Engineer: The target is a proteinase inhibitor I42 chagasin domain-containing protein from Hyphomonadaceae. Its site combines strands, neighbouring loops and a helical segment near the N-terminus.

The target sequence is: MAGKSLMRAAALSVLLGLSLGGCAVDGLNTDPEVRGLSGSVSEQRLTEPRGGEEIVLSAGNTLRIELSANATTGYQWRLLPGMNDRILELMSQDYQSDLHPLGMTGVGGTAILVFRGVEEGETLIRLGYARPGAPPDVEREIAVSVIPR

The starting design, a 68-residue minibinder, is: MKIIKEGDFIFFILKSKSYEEAQDLMDKQYLFIEDYVKNLPRPYELKREIFFKDENGIYYIIFIYKAV

A model of the two together, with the target as the first chain:
């Protein structure tokens, strides 16, 4: 009973938090300079990468990648194999049908991937846009250099 | 896999201890879930698909469907 109640509470918290998370999360951490001065975590944002971007990220900091997606077509963004998880790790991947990252007119939603720098080094993020079980129709590569804090 | 029905929502919840398994589960279980939802007595649509790693290093994959 306790495990089932906790799982339901966790699922509801995720649903409610993520549905409203943009405003609530932004409201919690509205001062990026204070976050940087505290020395704990800062976040780079990369919206609609075309591929070939080169990102420098301090260890411990995050990279947020936002991409347009339309799940009604069955297509979804996925992290493809090849990333060195000793250098960079995927923290979360979230698709929201009601979120529009560019403020542009459009049907469909947003895929959000958040990565964290782990150790110094260089690696690639490869993202593929595909139907489940099929090869990707679109690929994007982002080069990431993780540097010491 | 756990299936939780709450109001107009259905949650499909999976856990994994490895990154590679979690990515594989997202692809393979989506096909099963899509077929399951298609056979429900009323229509549902995918509202959210969430993958994250918790504080203990456990990966969660959550598919959220809402009744149309």
């Amino acid at each position: 009973m306790a495990g089932k109640s906790l799982m339901r509470a966790a699922a509801l918290s995720v649903l409610l938090g993520l549905s409203l998370g943009g405003c609530a999360v932004d409201g919690l951490n509205t001062d990026p300079e204070v976050r940087g001065l505290s020395g704990s975590v800062s976040e780079q944002r990369l919206t609609e990468p075309r591929g070939g971007e080169e990102i420098v990220l301090s260890a411990g900091n995050t990279l947020r990648i936002e991409l347009s997606a339309n799940a009604t077509t069955g297509y979804q963004w996925r992290l493809l194999p090849g990333m060195n998880d000793r250098i960079l790790e995927l923290m979360s991947q979230d698709y929201q049908s009601d979120l529009h990252p560019l403020g542009m007119t459009g049907v469909g939603g947003t895929a959000i991937l958040v990565f964290r720098g782990v150790e110094e080094g260089e690696t690639l993020i490869r993202l593929g846009y595909a139907r489940p079980g099929a090869p990707p129709d679109v690929e994007r590569e982002i080069a990431v250099s993780v540097i010491p804090r | 896999m756990k299936i939780i029905k709450e109001g107009d929502f259905i949650f499909f919840i999976l856990k994994s201890k490895s990154y590679e398994e979690a990515q594989d589960l997202m692809d393979k279980q989506y096909l099963f879930i899509e077929d399951y939802v298609k056979n429900l007595p009323r229509p549902y649509e995918l509202k959210r698909e969430i993958f994250f790693k918790d504080e203990n290093g456990i990966y969660y994959i959550i598919f959220i469907y809402k009744a149309v």

Analyst: Every structure and binding effect here is computed, not measured. The binder's third strand pairs with a target strand through backbone hydrogen bonds. Its first helix meets target Arg78, Leu79 and Pro132, while its sheet rests against target Met7, Ala11, Val14 and Leu15. Each variant alters the best binder so far, called the parent.

Engineer: Binder Arg48, in the third strand, forms a salt bridge with target Asp94, contacts target Leu18 and Gln96, and hydrogen-bonds to that leucine's backbone. What does tyrosine in its place do to binding?

Analyst: It is predicted to impair binding severely. No reliable bound arrangement emerges, perhaps because the charge pair helps position the strand.

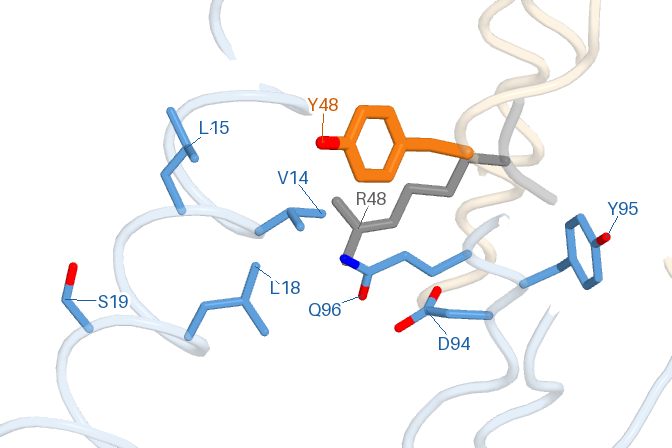
Tyrosine in place of Arg48, with the old side chain gray, the new one orange, and target residues including Leu18, Asp94 and Gln96 blue. These views use one predicted model apiece and draw its polar contacts as dashes; some don't hold up in repeat predictions, and the text doesn't count them.

Engineer: With glutamine in place of that same Arg48, which way does binding move?

Analyst: Sharply downward in the prediction, again without a dependable pose. Glutamine can donate hydrogen bonds, but presumably lacks the necessary charge or reach.

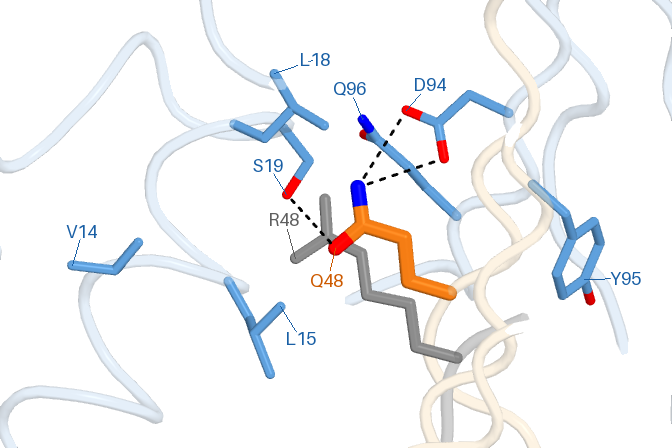
Glutamine in place of Arg48, with target Leu18, Asp94 and Gln96.

Engineer: Next door, binder Glu49 hydrogen-bonds to target Gln76, forms a salt bridge with target Arg78 and pairs backbones with target Tyr95. Does phenylalanine in its place leave binding intact?

Analyst: Yes, predicted binding is essentially untouched, and the parent stays. The backbone pairing survives, and the ring lies against target Gln93 and Tyr95, possibly offsetting the lost polar contacts.

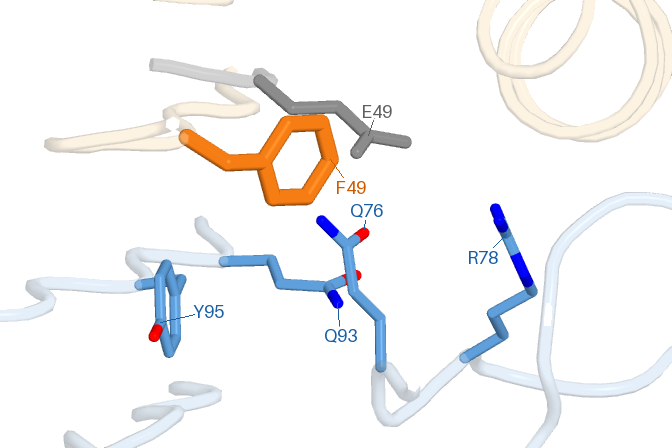
Phenylalanine in place of Glu49, with target Gln76, Arg78, Gln93 and Tyr95.

Engineer: Further along, binder Phe52 only grazes target Met91 and Ser92. What does tryptophan in its place do?

Analyst: It leaves modelled binding about the same and is not kept. The larger ring reaches target Leu20, but binder Arg48 and Ile50 lose target Leu18, so gains and losses may cancel.

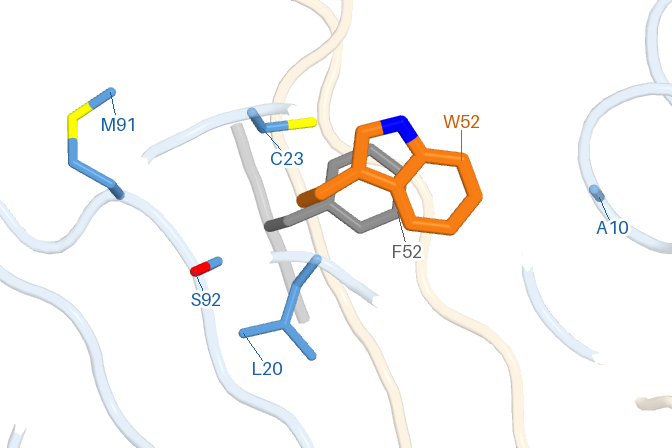
Tryptophan in place of Phe52, with target Leu20, Met91 and Ser92.

Engineer: Binder Tyr59, in the fourth strand, has no consistent contact with the target. Which direction does binding take with tryptophan in its place?

Analyst: Strongly upward, by prediction, and this variant becomes the parent. Tryptophan settles against target Leu90, while binder Tyr19 gains hydrogen bonds to target Gln93 and the backbone of target Leu79. The bigger ring probably covers a hydrophobic patch that tyrosine cannot.

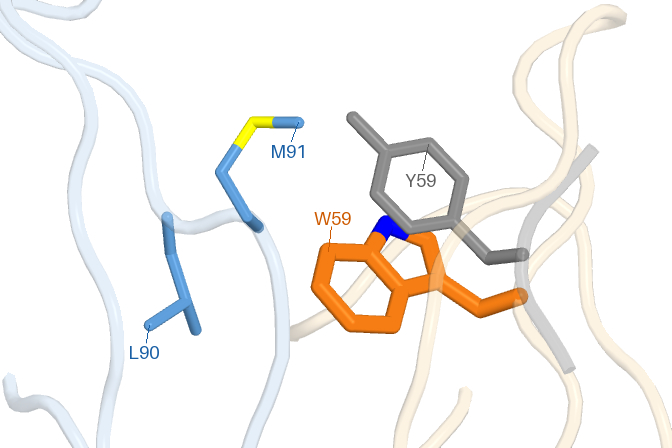
Tryptophan in place of Tyr59, with target Leu90 and Met91.

Engineer: In this parent's first helix, Asp27 forms a salt bridge with target Arg78, touches target Pro132 and Gly133, and hydrogen-bonds to that glycine's backbone. Does binding hold with glutamate in its place?

Analyst: No, it is predicted to weaken. The salt bridge remains, but the loop contacts go, suggesting that the same charge on a longer side chain fits less well.

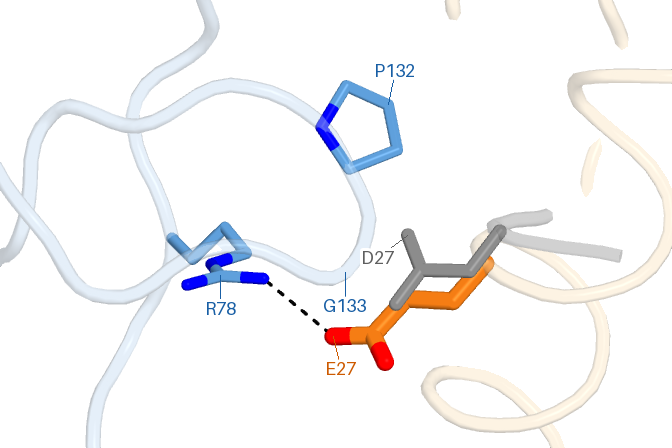
Glutamate in place of Asp27, with target Arg78, Pro132 and Gly133.

Engineer: Binder Lys5, in the first strand, just brushes target Arg8. What is the effect of glutamine in its place?

Analyst: Computed binding is about unchanged, so lysine stays. Glutamine finds no lasting partner, and the position seems peripheral.

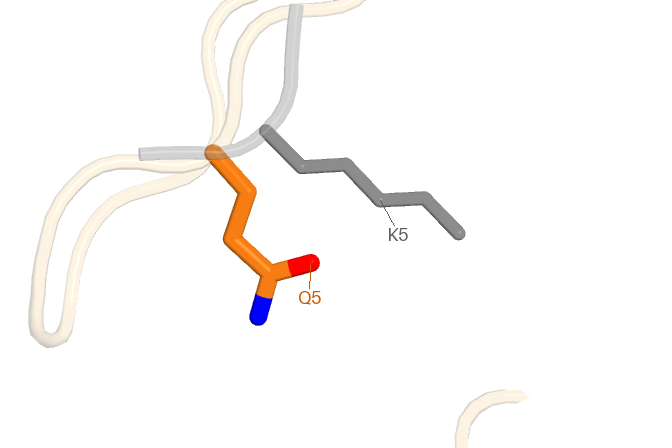
Glutamine in place of Lys5, with no target residue near enough to draw.

Engineer: Binder Arg48 now hydrogen-bonds to the backbone of target Val14, besides meeting target Asp94 and Gln96. Where does glutamate in its place send binding?

Analyst: Steeply downward in the model. The binder shifts, and glutamate pairs with target Arg8 while sitting near the negative target Asp94. Repulsion replacing attraction likely outweighs the new salt bridge.

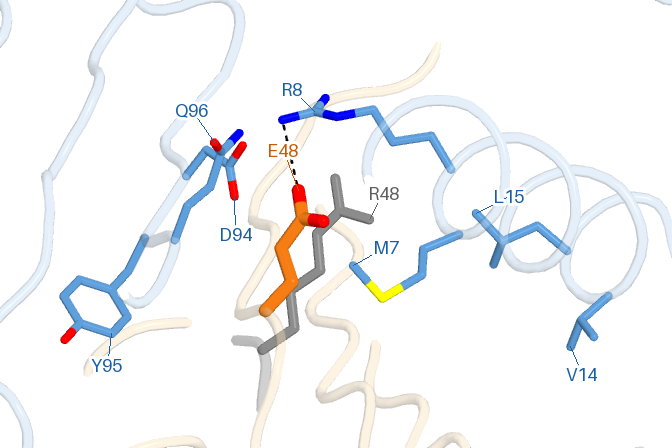
Glutamate in place of Arg48, with target Arg8, Asp94 and Gln96.

Engineer: Binder Lys47, in the third strand, makes backbone hydrogen bonds with target Ser97 and a salt bridge with target Asp98. Does threonine in its place preserve binding?

Analyst: No, it lowers predicted binding. The backbones still pair, but a short, neutral side chain cannot supply the salt bridge, which is the likely cost.

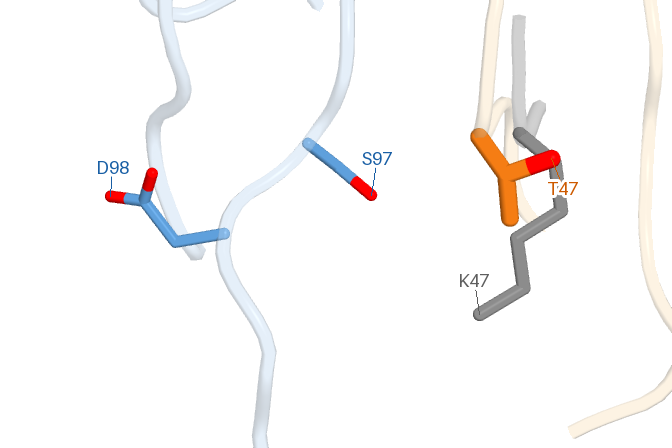
Threonine in place of Lys47, with target Ser97 and Asp98.

Engineer: Binder Glu49 currently hydrogen-bonds to target Gln76 and lies along target Tyr95. What does isoleucine in its place do?

Analyst: It enhances predicted binding and is carried forward. The side-chain hydrogen bond goes, backbone pairing and packing with target Tyr95 remain, and binder Phe52 gains target Leu20. Isoleucine's branched shape favors strands, which may explain why it helps when phenylalanine, in an earlier parent, does not.

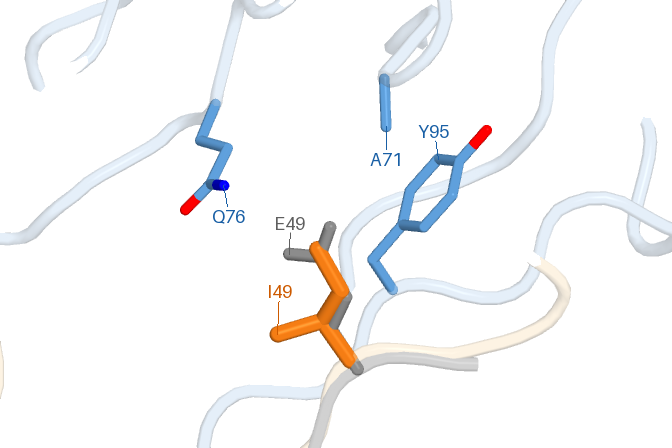
Isoleucine in place of Glu49, with target Ala71, Gln76 and Tyr95.

Engineer: In this new parent, Arg48 still meets target Asp94 and Gln96. Which way does binding go with glutamate in its place here?

Analyst: Far downward again, as computed. The pose moves and glutamate pairs with target Arg8, apparently a poor substitute for the bridge to target Asp94.

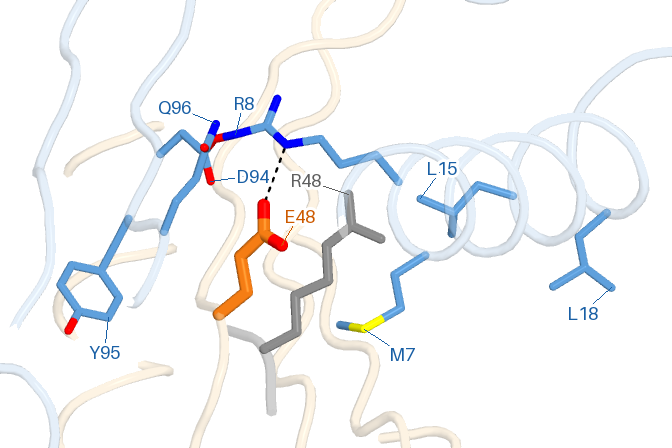
Glutamate in place of Arg48, with target Arg8, Leu18, Asp94 and Gln96.

Engineer: Binder Glu6, in the first strand, forms a salt bridge with target Arg8. Does binding survive tyrosine in its place?

Analyst: Yes, it is expected to stay about level, and the parent stands. Tyrosine makes no persistent contact, suggesting that this salt bridge contributes little.

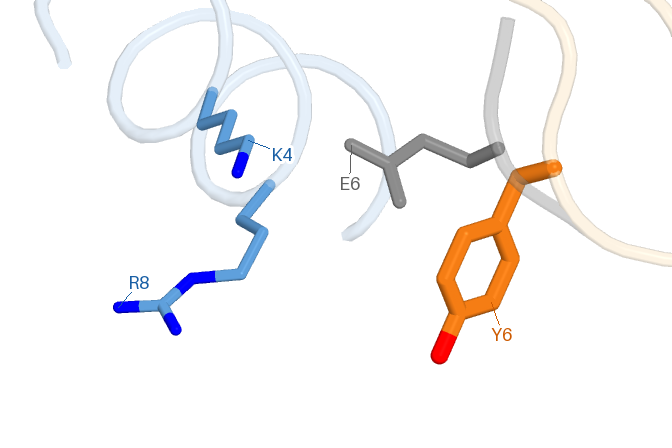
Tyrosine in place of Glu6, with target Lys4 and Arg8.

Engineer: Binder Tyr19, in the first helix, nestles against target Leu79, Leu90 and Gln93, making two hydrogen bonds there. What does glycine in its place do?

Analyst: It greatly impairs modelled binding. All those contacts vanish with the side chain, and glycine's flexibility may also loosen the helix.

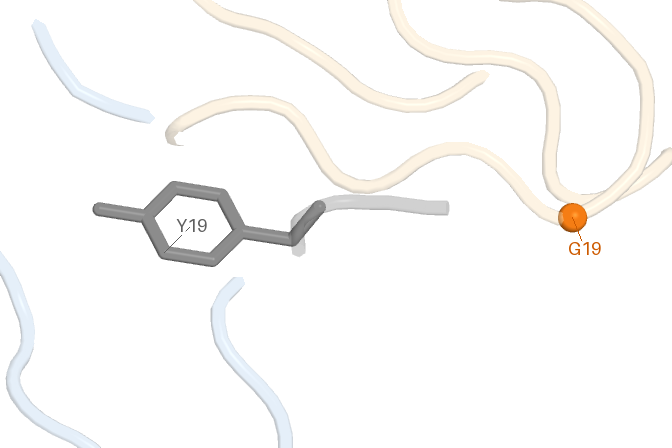
Glycine in place of Tyr19, with the old binder laid onto the new pose and no target residue near enough to draw.

Engineer: Binder Ile50, in the third strand, lightly touches target Gln93 and Asp94. In which direction does glutamate in its place move binding?

Analyst: Downward, according to the prediction. Local contacts stay faint, but the binder shifts and gives up contacts with target Met7, Leu15 and Leu20. A negative charge may be unwelcome between target Asp94 and the hydrophobic helix.

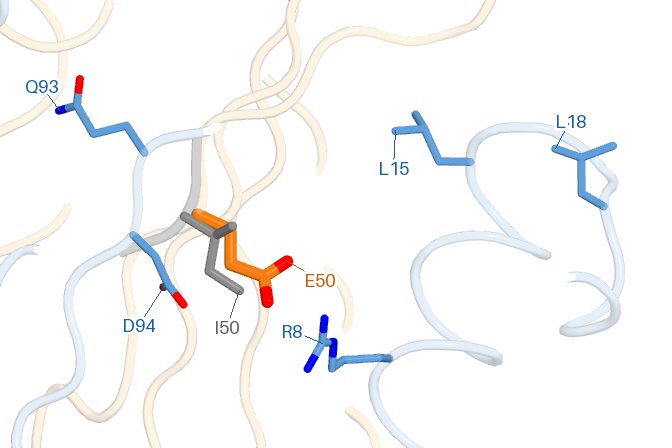
Glutamate in place of Ile50, with target Leu15, Gln93 and Asp94.

Engineer: Does phenylalanine in place of binder Arg48, the partner of target Asp94 and Gln96, leave binding intact?

Analyst: No, predicted binding falls a long way. The ring still touches target Gln96, but the salt bridge is gone and the pose moves. Aromatic, neutral polar and acidic replacements all point to a need for positive charge here.

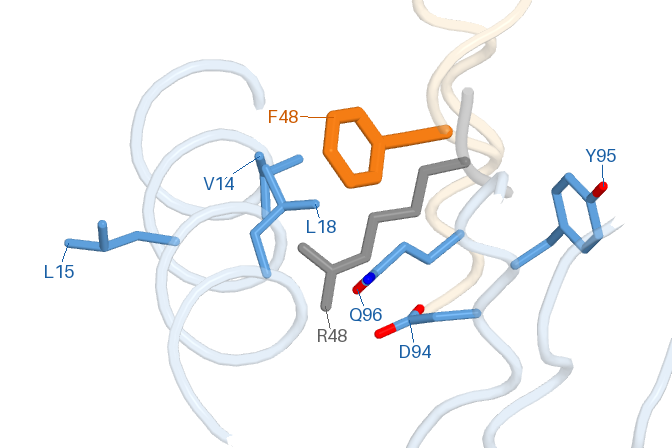
Phenylalanine in place of Arg48, with target Asp94, Tyr95 and Gln96.

Engineer: Binder Trp59 rests against target Leu90. What does arginine in its place do?

Analyst: It sharply reduces computed binding. Arginine holds no stable contact, and the binder's first helix loses several too. This patch seems to need a broad hydrophobic ring, not simply a long side chain.

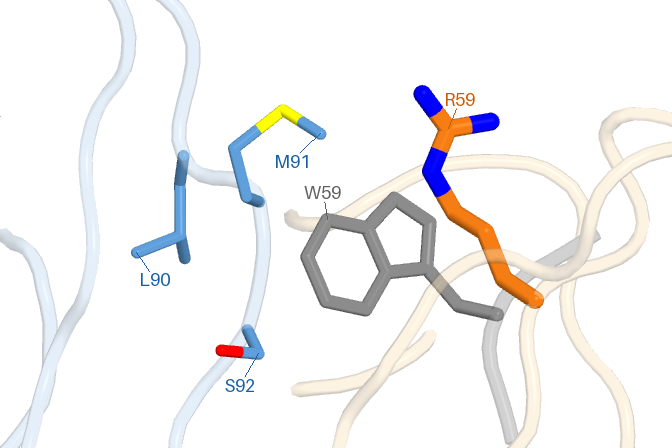
Arginine in place of Trp59, with target Leu90, Met91 and Ser92.

Engineer: Binder Phe51, in the third strand, touches target Gln93 and pairs with its backbone. Which way does leucine in its place take binding?

Analyst: Upward in the prediction, making this variant the parent. Leucine keeps both interactions and adds none, so the contacts do not explain the gain.

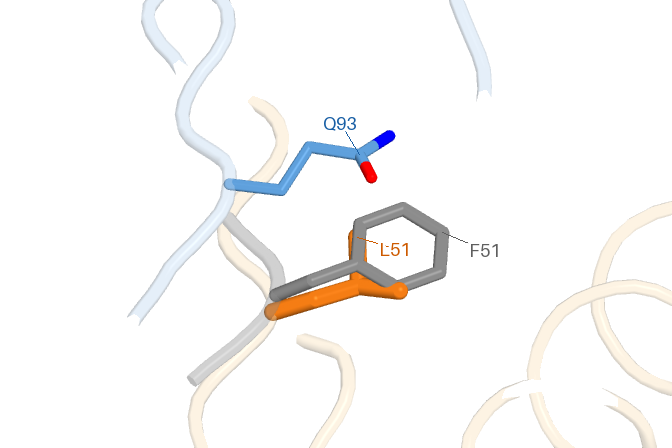
Leucine in place of Phe51, with target Gln93.

Engineer: One variant combines valine in place of Met26, a first-helix residue skimming target Gln76, with leucine in place of Ile50, which now contacts target Val14. Does binding hold?

Analyst: Yes, it is predicted to improve, and both changes are kept. Valine remains at the fringe, while leucine touches target Val14 and Asp94. Binder Gln23 switches its hydrogen bond from target Arg78 to target Gln93, and binder Trp59 gains target Ser92. The fit may be closer, but neither change can be credited alone.

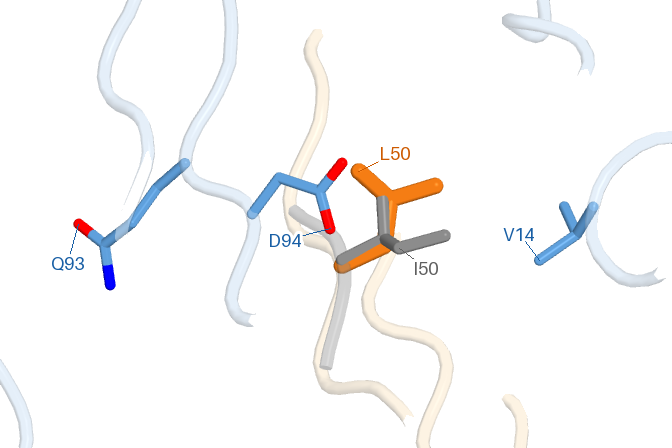
Leucine in place of Ile50, with target Val14, Gln93 and Asp94.

Engineer: Binder Glu6 now has no regular partner, while binder Asp27 bridges to target Arg78 and touches target Pro132. What do arginine in place of Glu6 and asparagine in place of Asp27 do together?

Analyst: They impair predicted binding, and neither is kept. Arginine finds no partner, and asparagine retains the proline contact without the salt bridge. That lost charge pair is a plausible cause, though the two changes are not separated.

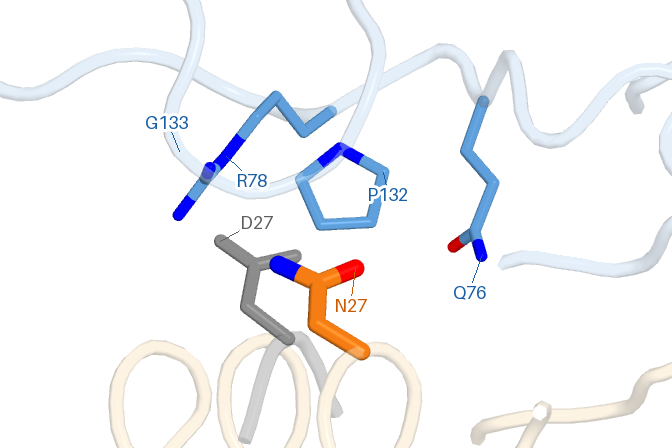
Asparagine in place of Asp27, with target Arg78 and Pro132.

Engineer: Which design comes out best overall?

Analyst: The one carrying Val26, Ile49, Leu50, Leu51 and Trp59. It is predicted to bind far better than the start, with a confidently modelled interface.

Its sequence is: MKIIKEGDFIFFILKSKSYEEAQDLVDKQYLFIEDYVKNLPRPYELKRILLFKDENGIWYIIFIYKAV

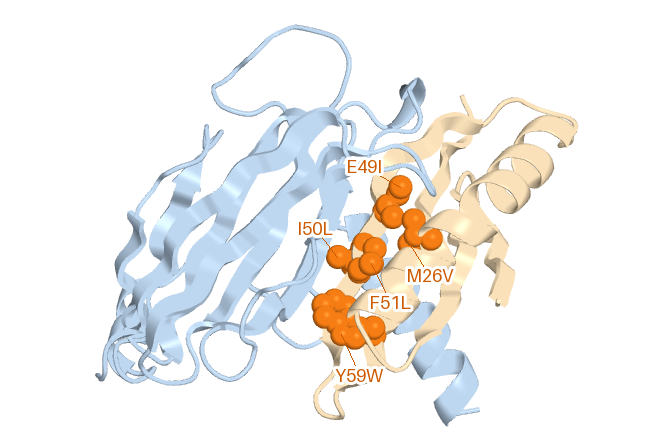
The whole final complex, with the target pale blue, the binder pale orange and side chains that differ from the start as orange spheres.

Engineer: What does this target want from a binder?

Analyst: The predictions favor a strand whose backbone pairs along target Met91 to Ser97, with binder Arg48 facing target Asp94 and binder Lys47 facing target Asp98. Beside those charges, they favor aliphatic side chains at binder positions 49 to 51, although Leu50 is supported only together with Val26.

They also favor two aromatic anchors: binder Trp59 over target Leu90, and binder Tyr19 against target Leu79 and Gln93. The short, acidic binder Asp27 suits target Arg78 and the nearby loop, whereas binder positions 5 and 6 appear to matter little.

The changes to avoid, on these predictions, are removing the positive charge at binder position 47 or 48, putting an acid at 48 or 50, lengthening the acid at 27, and stripping the ring from 19 or 59.